# Nanobody mutations against a toxin-antitoxin translational repressor

The target was the cytotoxic translational repressor of a toxin-antitoxin stability system from Alphaproteobacteria.

Target sequence: MQPKKAKAIMDAINKFAAAPNAKHNNVAALNNVSGGFRLRIGDWRASFTLDADAGDVDVFEISPRGGAYR

Starting nanobody, numbered sequentially along the chain: QVQLVESGGGSVQAGGSLRLSCAASGYTGSLLSMGWFRQAPGKEREGVAALSTFTGSTYYADSVKGRFTVSLDNAKNTVYLQMNSLKPEDTALYYCAAARRWSNRLLRPEVYDYWGQGTQVTVSA

Predicted complex (target, then binder):
Amino acid sequence: MQPKKAKAIMDAINKFAAAPNAKHNNVAALNNVSGGFRLRIGDWRASFTLDADAGDVDVFEISPRGGAYR
Amino acid sequence: QVQLVESGGGSVQAGGSLRLSCAASGYTGSLLSMGWFRQAPGKEREGVAALSTFTGSTYYADSVKGRFTVSLDNAKNTVYLQMNSLKPEDTALYYCAAARRWSNRLLRPEVYDYWGQGTQVTVSA
């Protein structure tokens, strides 16, 4: 139950998806996931894929920064 | 493993209301999306209403906006669909669905990994 953190994570993902070619210092591409990215915000990391042509976003992991395997 | 069990379907006259329930059990803590789909005979399964379990944001098909409300009771791991002002075209088998991901296309069935058995809703003129 952390609604402010959940909103911040989703807002950051949506901001990246709307302009993926802009500078996003908190986002890095994932080597082993086609179209995959990892976003960091506060104490959290989120992993997602983006199909920039279709505008499709799929978030597949949300975890604490530096957390154990999930 | 997640199991989804729908209930609350039935027959009503047009203008009536029904409330569907979907109880989720098993490893539910990493579910990020839940939704309701429906399928009428001879038609494709279509998204009706969905929500993000993480943010609480809700999404609706245009055909049900203002009439249907999806909600989640986290304490009971149960998602609801309140259906008001029902029409004969709402007649269908209604399915609960869940996914371990969130997508900006939550009304698409491809997003969902887990499905219930369905509960029938019949709306007579």
């Amino acid at each position: 139950m952390q609604p402010k953190k959940a909103k911040a994570i989703m807002d950051a993902i949506n901001k990246f998806a709307a302009a993926p070619n802009a500078k996003h210092n908190n986002v890095a591409a994932l080597n082993n996931v086609s179209g995959g990215f990892r976003l960091r915000i506060g104490d959290w990391r989120a992993s997602f894929t983006l199909d920039a042509d279709a505008g499709d976003v799929d978030v597949f992991e949300i975890s604490p920064r530096g957390g154990a395997y999930r | 493993q997640v199991q989804l069990v729908e209930s609350g379907g039935g027959s009503v006259q047009a203008g009536g209301s029904l409330r569907l329930s979907c109880a989720a059990s098993g490893y539910t803590g990493s579910l990020l999306s839940m939704g309701w789909f429906r399928q009428a005979p001879g038609k494709e399964r279509e998204g009706v209403a969905a929500l993000s379990t993480f943010t609480g944001s809700t999404y609706y098909a245009d055909s049900v906006k203002g009439r249907f409300t999806v909600s989640l009771d986290n304490a009971k791991n149960t998602v609801y669909l309140q259906m008001n002002s029902l029409k004969p075209e709402d007649t269908a088998l209604y399915y609960c669905a869940a996914a371990r991901r969130w997508s900006n296309r939550l009304l698409r069935p491809e997003v969902y990994d887990y499905w219930g058995q369905g509960t029938q809703v019949t709306v007579s003129a």

All structures and outcomes here were computed, so each verdict reflects a prediction rather than an experiment.

## Design 1: F54D+S103L

Binder F54, in CDR2, packed against the target's helical A6 and I9 and strand residue I62. Binder S103, in CDR3, hydrogen-bonded to target D58 and the V57 backbone.

The pair scored far below the starting design, and no reliable pose was predicted. Placing a charge against a hydrophobic patch was probably costly, though the bulkier leucine could also have contributed.

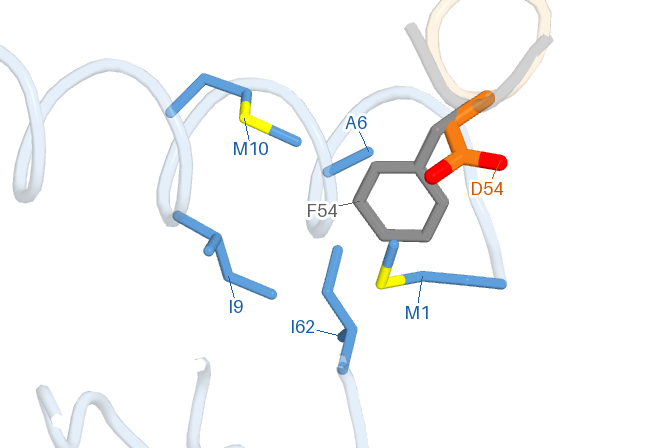
Binder mutation F54D near target M1, A6, I9, M10 and I62, with the old side chain gray, the new one orange and target residues blue. In every panel, a dashed line is a polar contact in that particular model; the text follows the consensus of the predictions, so the two can differ.

## Design 2: W102L+R105G

In CDR3, W102 lay against target M10 and V59 and shared a backbone hydrogen bond with V59. Binder R105 packed against target D56 and formed a salt bridge with it.

This combination was computed to be strongly unfavorable, leaving the binder's position uncertain. It removed a large aromatic surface and a charge pair at once, and either loss might have been responsible.

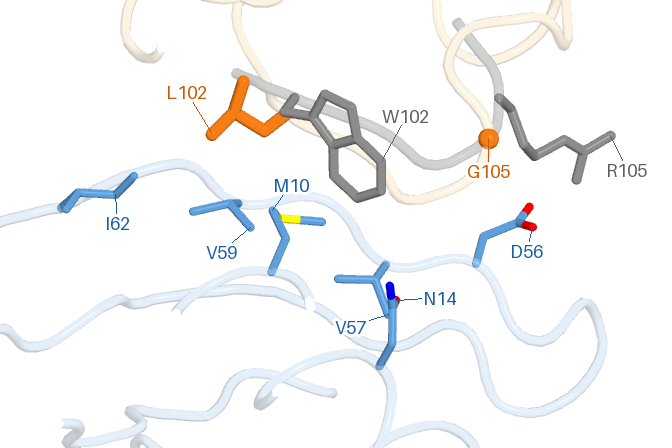
Binder mutations W102L+R105G beside target M10, N14, D56, V57, V59 and I62.

## Design 3: R105Y

Here the binder arginine that paired with target D56 became tyrosine.

The design fell far below the start and gave no dependable complex. Tyrosine offers bulk and a hydroxyl but no positive charge, so the result suggested that the salt bridge mattered.

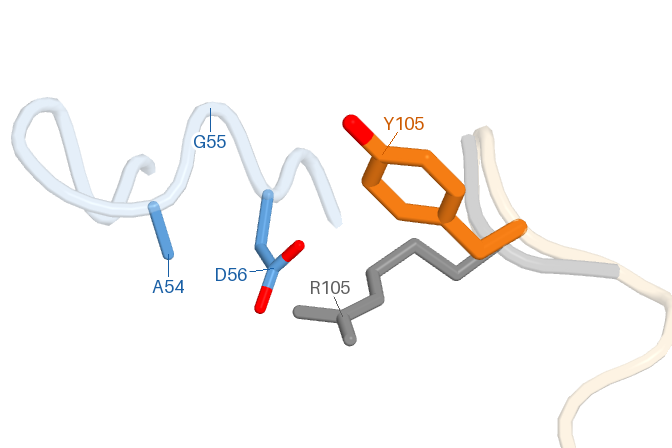
Binder mutation R105Y near target A54, G55 and D56.

## Design 4: W102L

Binder W102, which rested on target M10 and V59, was replaced on its own.

Leucine was computed to be highly unfavorable, with no convincing pose. It is hydrophobic and retains the backbone groups needed to pair with target V59, so the missing feature was probably tryptophan's broad ring.

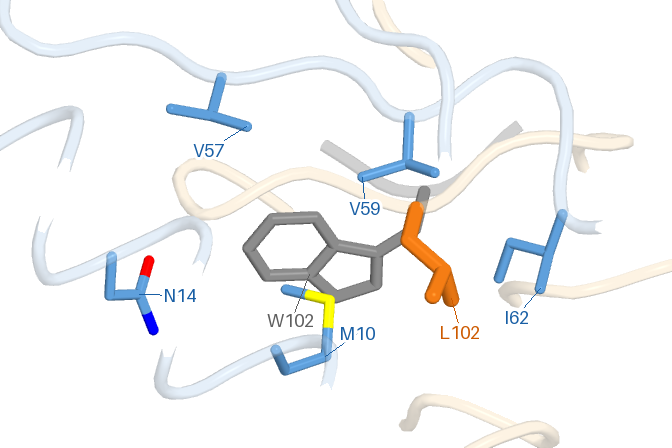
Binder mutation W102L among target M10, N14, V57, V59 and I62.

## Design 5: L32A

Binder L32, in CDR1, only grazed target V59.

Alanine scored far below the starting design, and the complex could not be modelled with confidence. So light a contact did not explain this. The leucine may also have supported the neighboring binder loops.

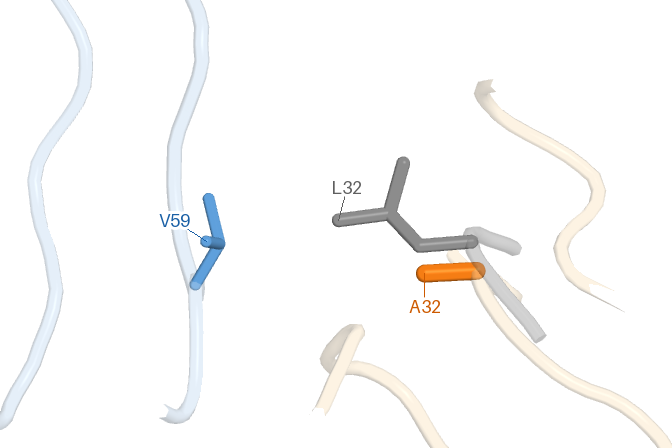
Binder mutation L32A next to target V59.

## Design 6: R101I

Binder R101, in CDR3, made only faint contact with the target strand at D58, V59 and F60.

The mutation scored above the start, and this became the best design so far. I101 packed against all three residues, while binder F54 gained contacts with target M1 and M10. A compact, β-branched hydrophobic side chain probably suited this strand better than a long, flexible, charged one.

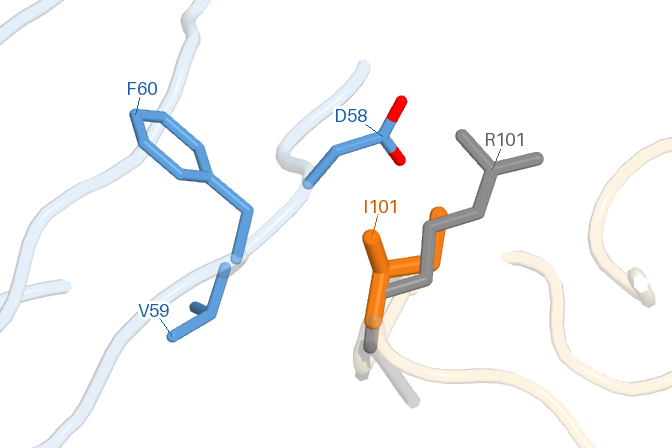
Binder mutation R101I alongside target D58, V59 and F60.

## Design 7: W102F+V111T

In the R101I background, binder W102 contacted target M10, V57 and V59 and kept its backbone bond to V59. Binder V111, further along CDR3, had no consistent target contact.

Together the mutations scored far below the best design so far, without a credible pose. The smaller ring was the likelier cause given design 4, but an effect of threonine on loop shape could not be excluded.

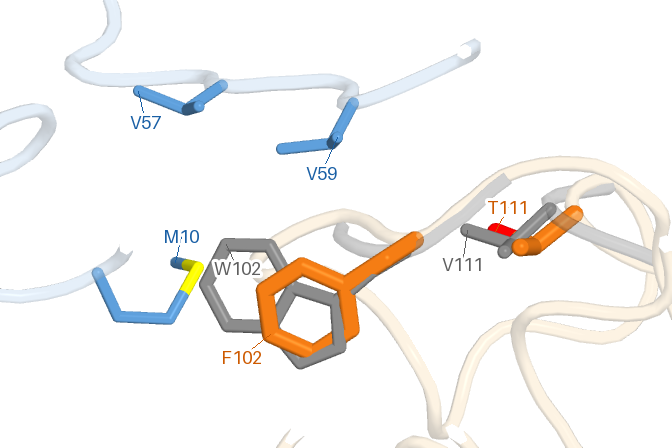
Binder mutations W102F+V111T, with target M10, V57 and V59.

## Design 8: I101H+R105Y

Binder I101 lay along target D58, V59 and F60, and binder R105 by now formed salt bridges with both target D56 and D58.

The computed effect was strongly unfavorable, and the binder had no well-defined placement. R105Y alone had caused a similar drop in design 3, so this said little about histidine at 101.

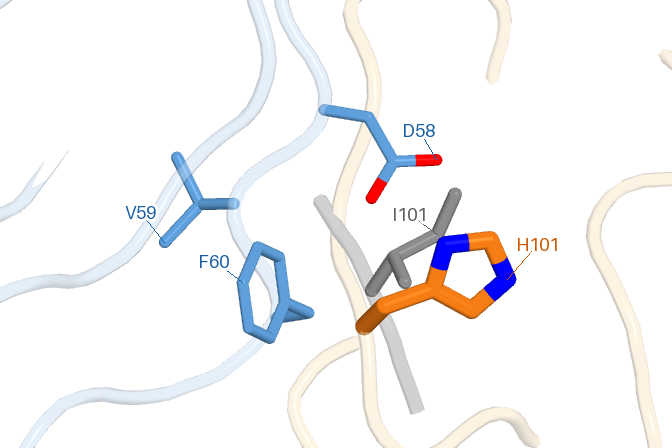
Binder mutation I101H beside target D58, V59 and F60.

## Design 9: T55L

Binder T55, in CDR2, sat against A6 and M10 on the target helix.

Leucine scored about level with the best design so far and was not kept. It touched the same two residues, suggesting that this position had room for extra hydrophobic bulk but gained little from it.

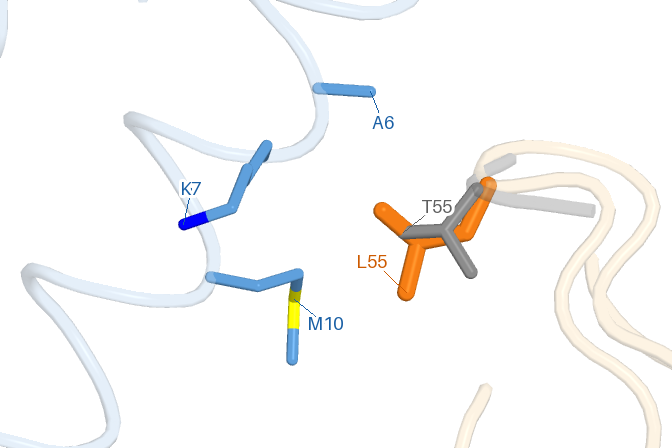
Binder mutation T55L near target A6, K7 and M10.

## Design 10: I101P+S103N

These mutations flanked binder W102. I101 packed on target D58, V59 and F60, while S103 hydrogen-bonded to target D58.

The design landed far below the best so far, with no trustworthy pose. Proline restricts the backbone and lacks an amide hydrogen, so it may have distorted the segment that paired with the target strand. Asparagine's share was unresolved.

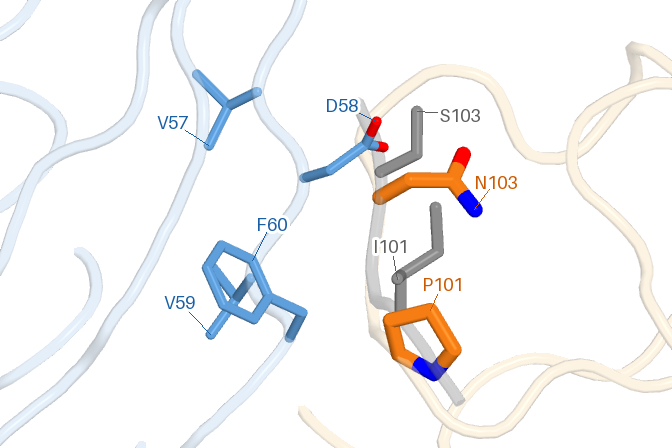
Binder mutations I101P+S103N along target V57, D58, V59 and F60.

## Design 11: L32Y+R100M

Both binder residues touched the target only lightly, L32 at V59 and I62, and CDR3's R100 at V59 and F60.

The pair was computed to be very unfavorable and yielded no reliable complex. The sparse contacts offered no clear explanation. Tyrosine may have crowded the loops, or the arginine may have had a structural role.

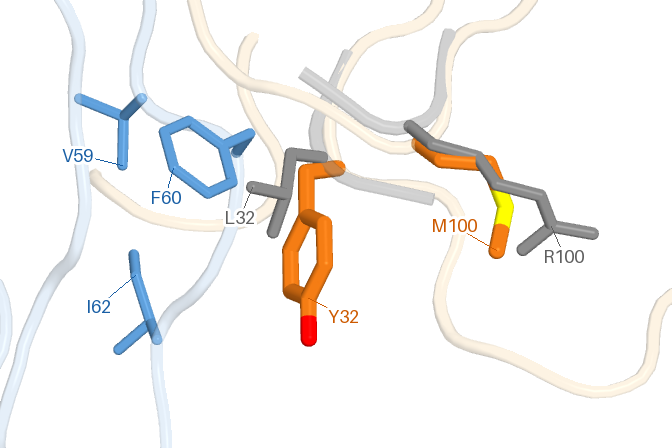
Binder mutations L32Y+R100M, overlaid on the earlier design's pose, near target V59, F60 and I62.

## Design 12: W102L

This mutation was repeated with I101 present, where binder W102 packed against target M10, V57 and V59.

It scored far below the best design so far, and the pose was again uncertain. Better packing at 101 apparently could not compensate for losing the tryptophan.

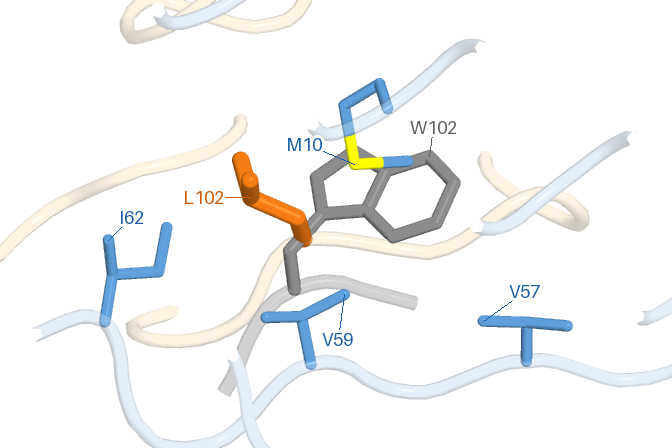
Binder mutation W102L beside target M10, V57, V59 and I62.

## Design 13: F54W+T55S

Binder F54 covered target M1, A6, I9, M10 and I62, and its neighbor T55 packed on target A6 and M10.

The pair was computed to be favorable and joined R101I in the best design so far. W54 contacted the same five residues, S55 only brushed A6 and M10, and binder L32 gained packing against target F60. The larger ring may have covered the hydrophobic patch more fully, with serine making room, but neither mutation was tested alone.

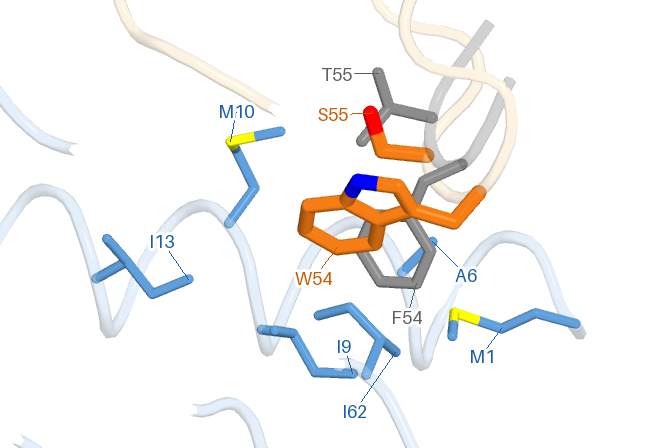
Binder mutations F54W+T55S against target M1, A6, I9, M10, I13 and I62.

## Design 14: N104R

Binder N104, in CDR3, hydrogen-bonded to the backbone of target G55 and V57 and packed on D56 and V57. Its own backbone also paired with V57.

Arginine scored below the best design so far. It retained only the bond to G55, and the binder also lost I101's packing on target V59 and S103's bond to target D58. Asparagine's short amide probably held the loop close to the strand in a way that a long side chain could not.

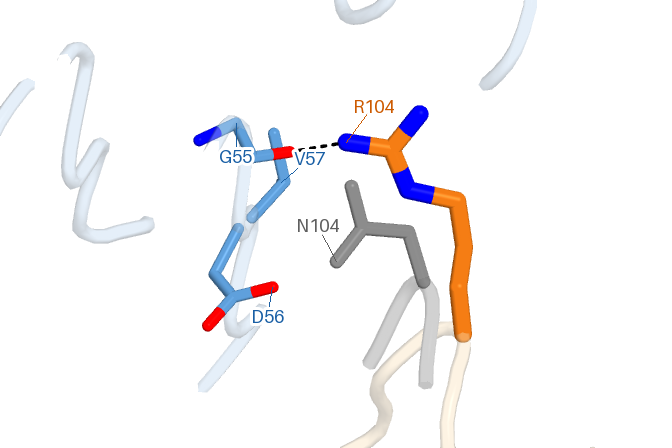
Binder mutation N104R near target G55, D56 and V57.

## Design 15: L32E

By this stage, binder L32 packed against target V59, F60 and I62.

Glutamate was computed to be strongly unfavorable, and no confident placement emerged. A carboxylate among hydrophobic residues would be costly to strip of water. With the alanine result, this suggested that the position needed both nonpolar character and sufficient size.

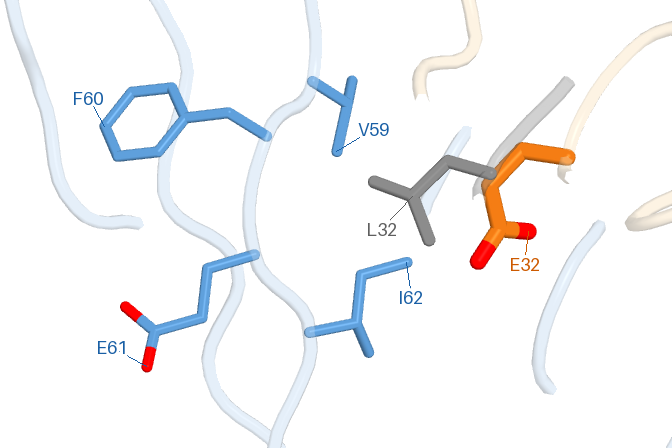
Binder mutation L32E beside target V59, F60, E61 and I62.

## Design 16: S57A

Binder S57, in CDR2, made marginal contact with target M10.

The computed effect was essentially neutral, and the mutation was not carried forward. A57 had no persistent target contact, so the serine hydroxyl probably contributed little.

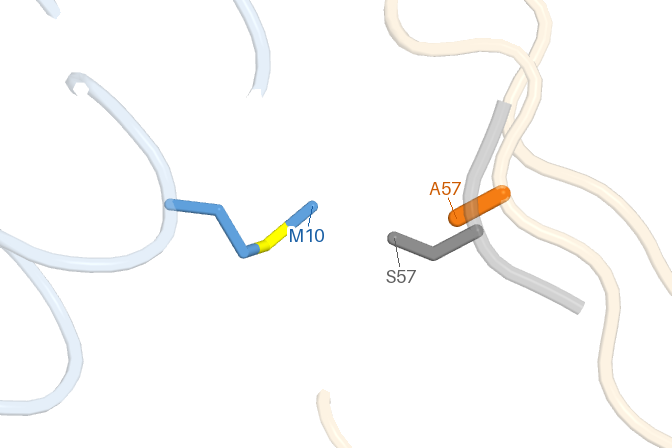
Binder mutation S57A near target M10.

## Design 17: I101L+S103N

Binder I101 packed along target D58, V59 and F60, and binder S103 hydrogen-bonded to D58.

This design scored below the best so far. L101 packed only on D58, while N103 both bonded to and packed against that aspartate. Binder N104 lost its bond to target G55, its packing on D56 and its backbone pairing with V57. Leucine's different branching or asparagine's extra bulk may have shifted the loop.

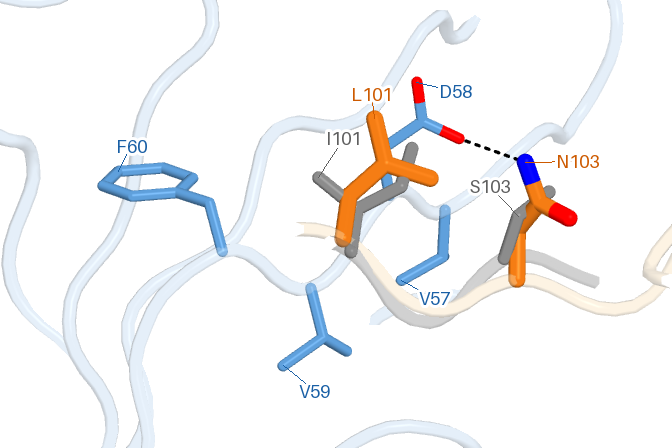
Binder mutations I101L+S103N along target V57, D58, V59 and F60.

## Design 18: S103A

This mutation removed the hydroxyl from binder S103, which hydrogen-bonded to target D58.

Alanine scored above the best design so far and was carried forward. A103 only skimmed target V57 and D58, but binder R105 gained a hydrogen bond to the V57 backbone. The serine's bond was evidently dispensable, and a smaller side chain may have let the loop settle better against the strand.

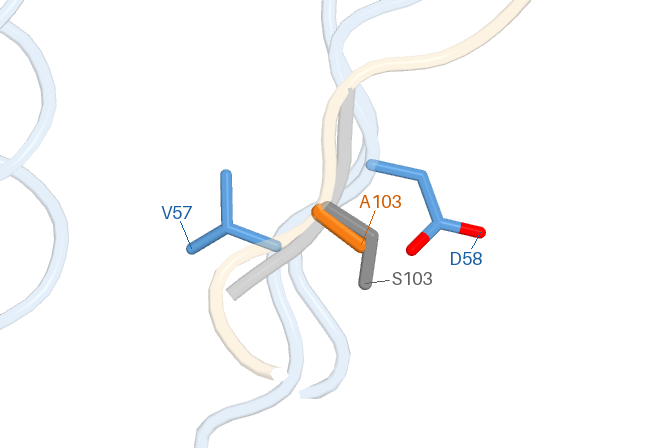
Binder mutation S103A next to target V57 and D58.

## Design 19: W102V+R105W

Binder W102 packed on target M10 and V59 and paired with the V59 backbone. Binder R105 packed on target D56, formed salt bridges with D56 and D58, and bonded to the V57 backbone.

The pair scored far below the best design so far, with no reliable pose. Losing either the large ring or the positive charge could plausibly have been enough, judging from the earlier single mutations.

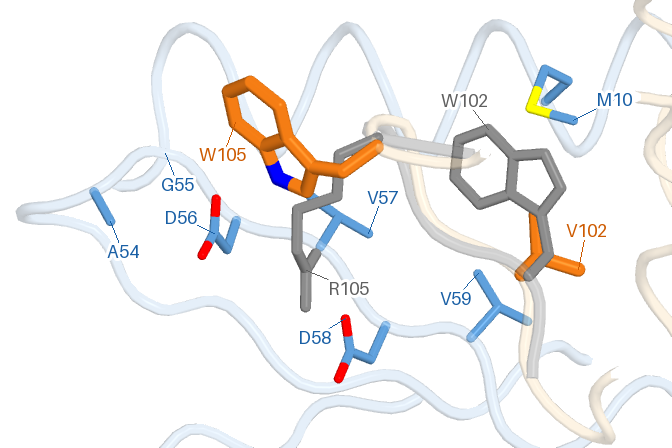
Binder mutations W102V+R105W, overlaid on the earlier design's pose, near target M10, A54, G55, D56, V57, D58 and V59.

## What the predictions favored

The best design overall was design 18, carrying F54W+T55S+R101I+S103A. It scored far above the start, and its interface was predicted with moderate confidence.

Final sequence: QVQLVESGGGSVQAGGSLRLSCAASGYTGSLLSMGWFRQAPGKEREGVAALSTWSGSTYYADSVKGRFTVSLDNAKNTVYLQMNSLKPEDTALYYCAAARIWANRLLRPEVYDYWGQGTQVTVSA

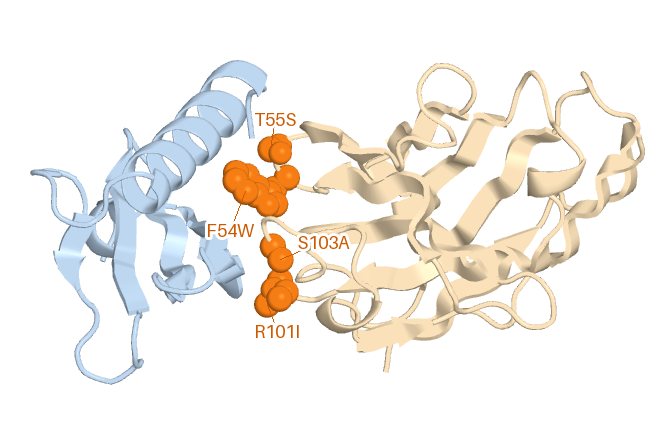
The final complex, with the target pale blue, the binder pale orange and side chains that differ from the start as orange spheres.

The predictions favored hydrophobic packing in CDR1 and CDR2. At binder position 54, a large aromatic covered target M1, A6, I9, M10 and I62, with tryptophan doing best alongside serine at 55. Position 32 called for a medium-sized nonpolar side chain, leucine, against target V59 and F60. Binder T55L and S57A made little difference.

In CDR3, the predictions favored a close fit along the target strand from G55 to F60. Isoleucine at 101 supplied packing, and tryptophan at 102 reached target M10 and V59. A small alanine suited 103, asparagine at 104 bonded to the target backbone, and arginine at 105 paired with target D56 and D58.

The changes to avoid, by these predictions, were shrinking W102, removing the charge of R105, shrinking or charging L32, and lengthening N104 to arginine. Aspartate at 54, proline at 101 and larger residues at 103 also appeared only in designs that scored lower, although none was tested alone.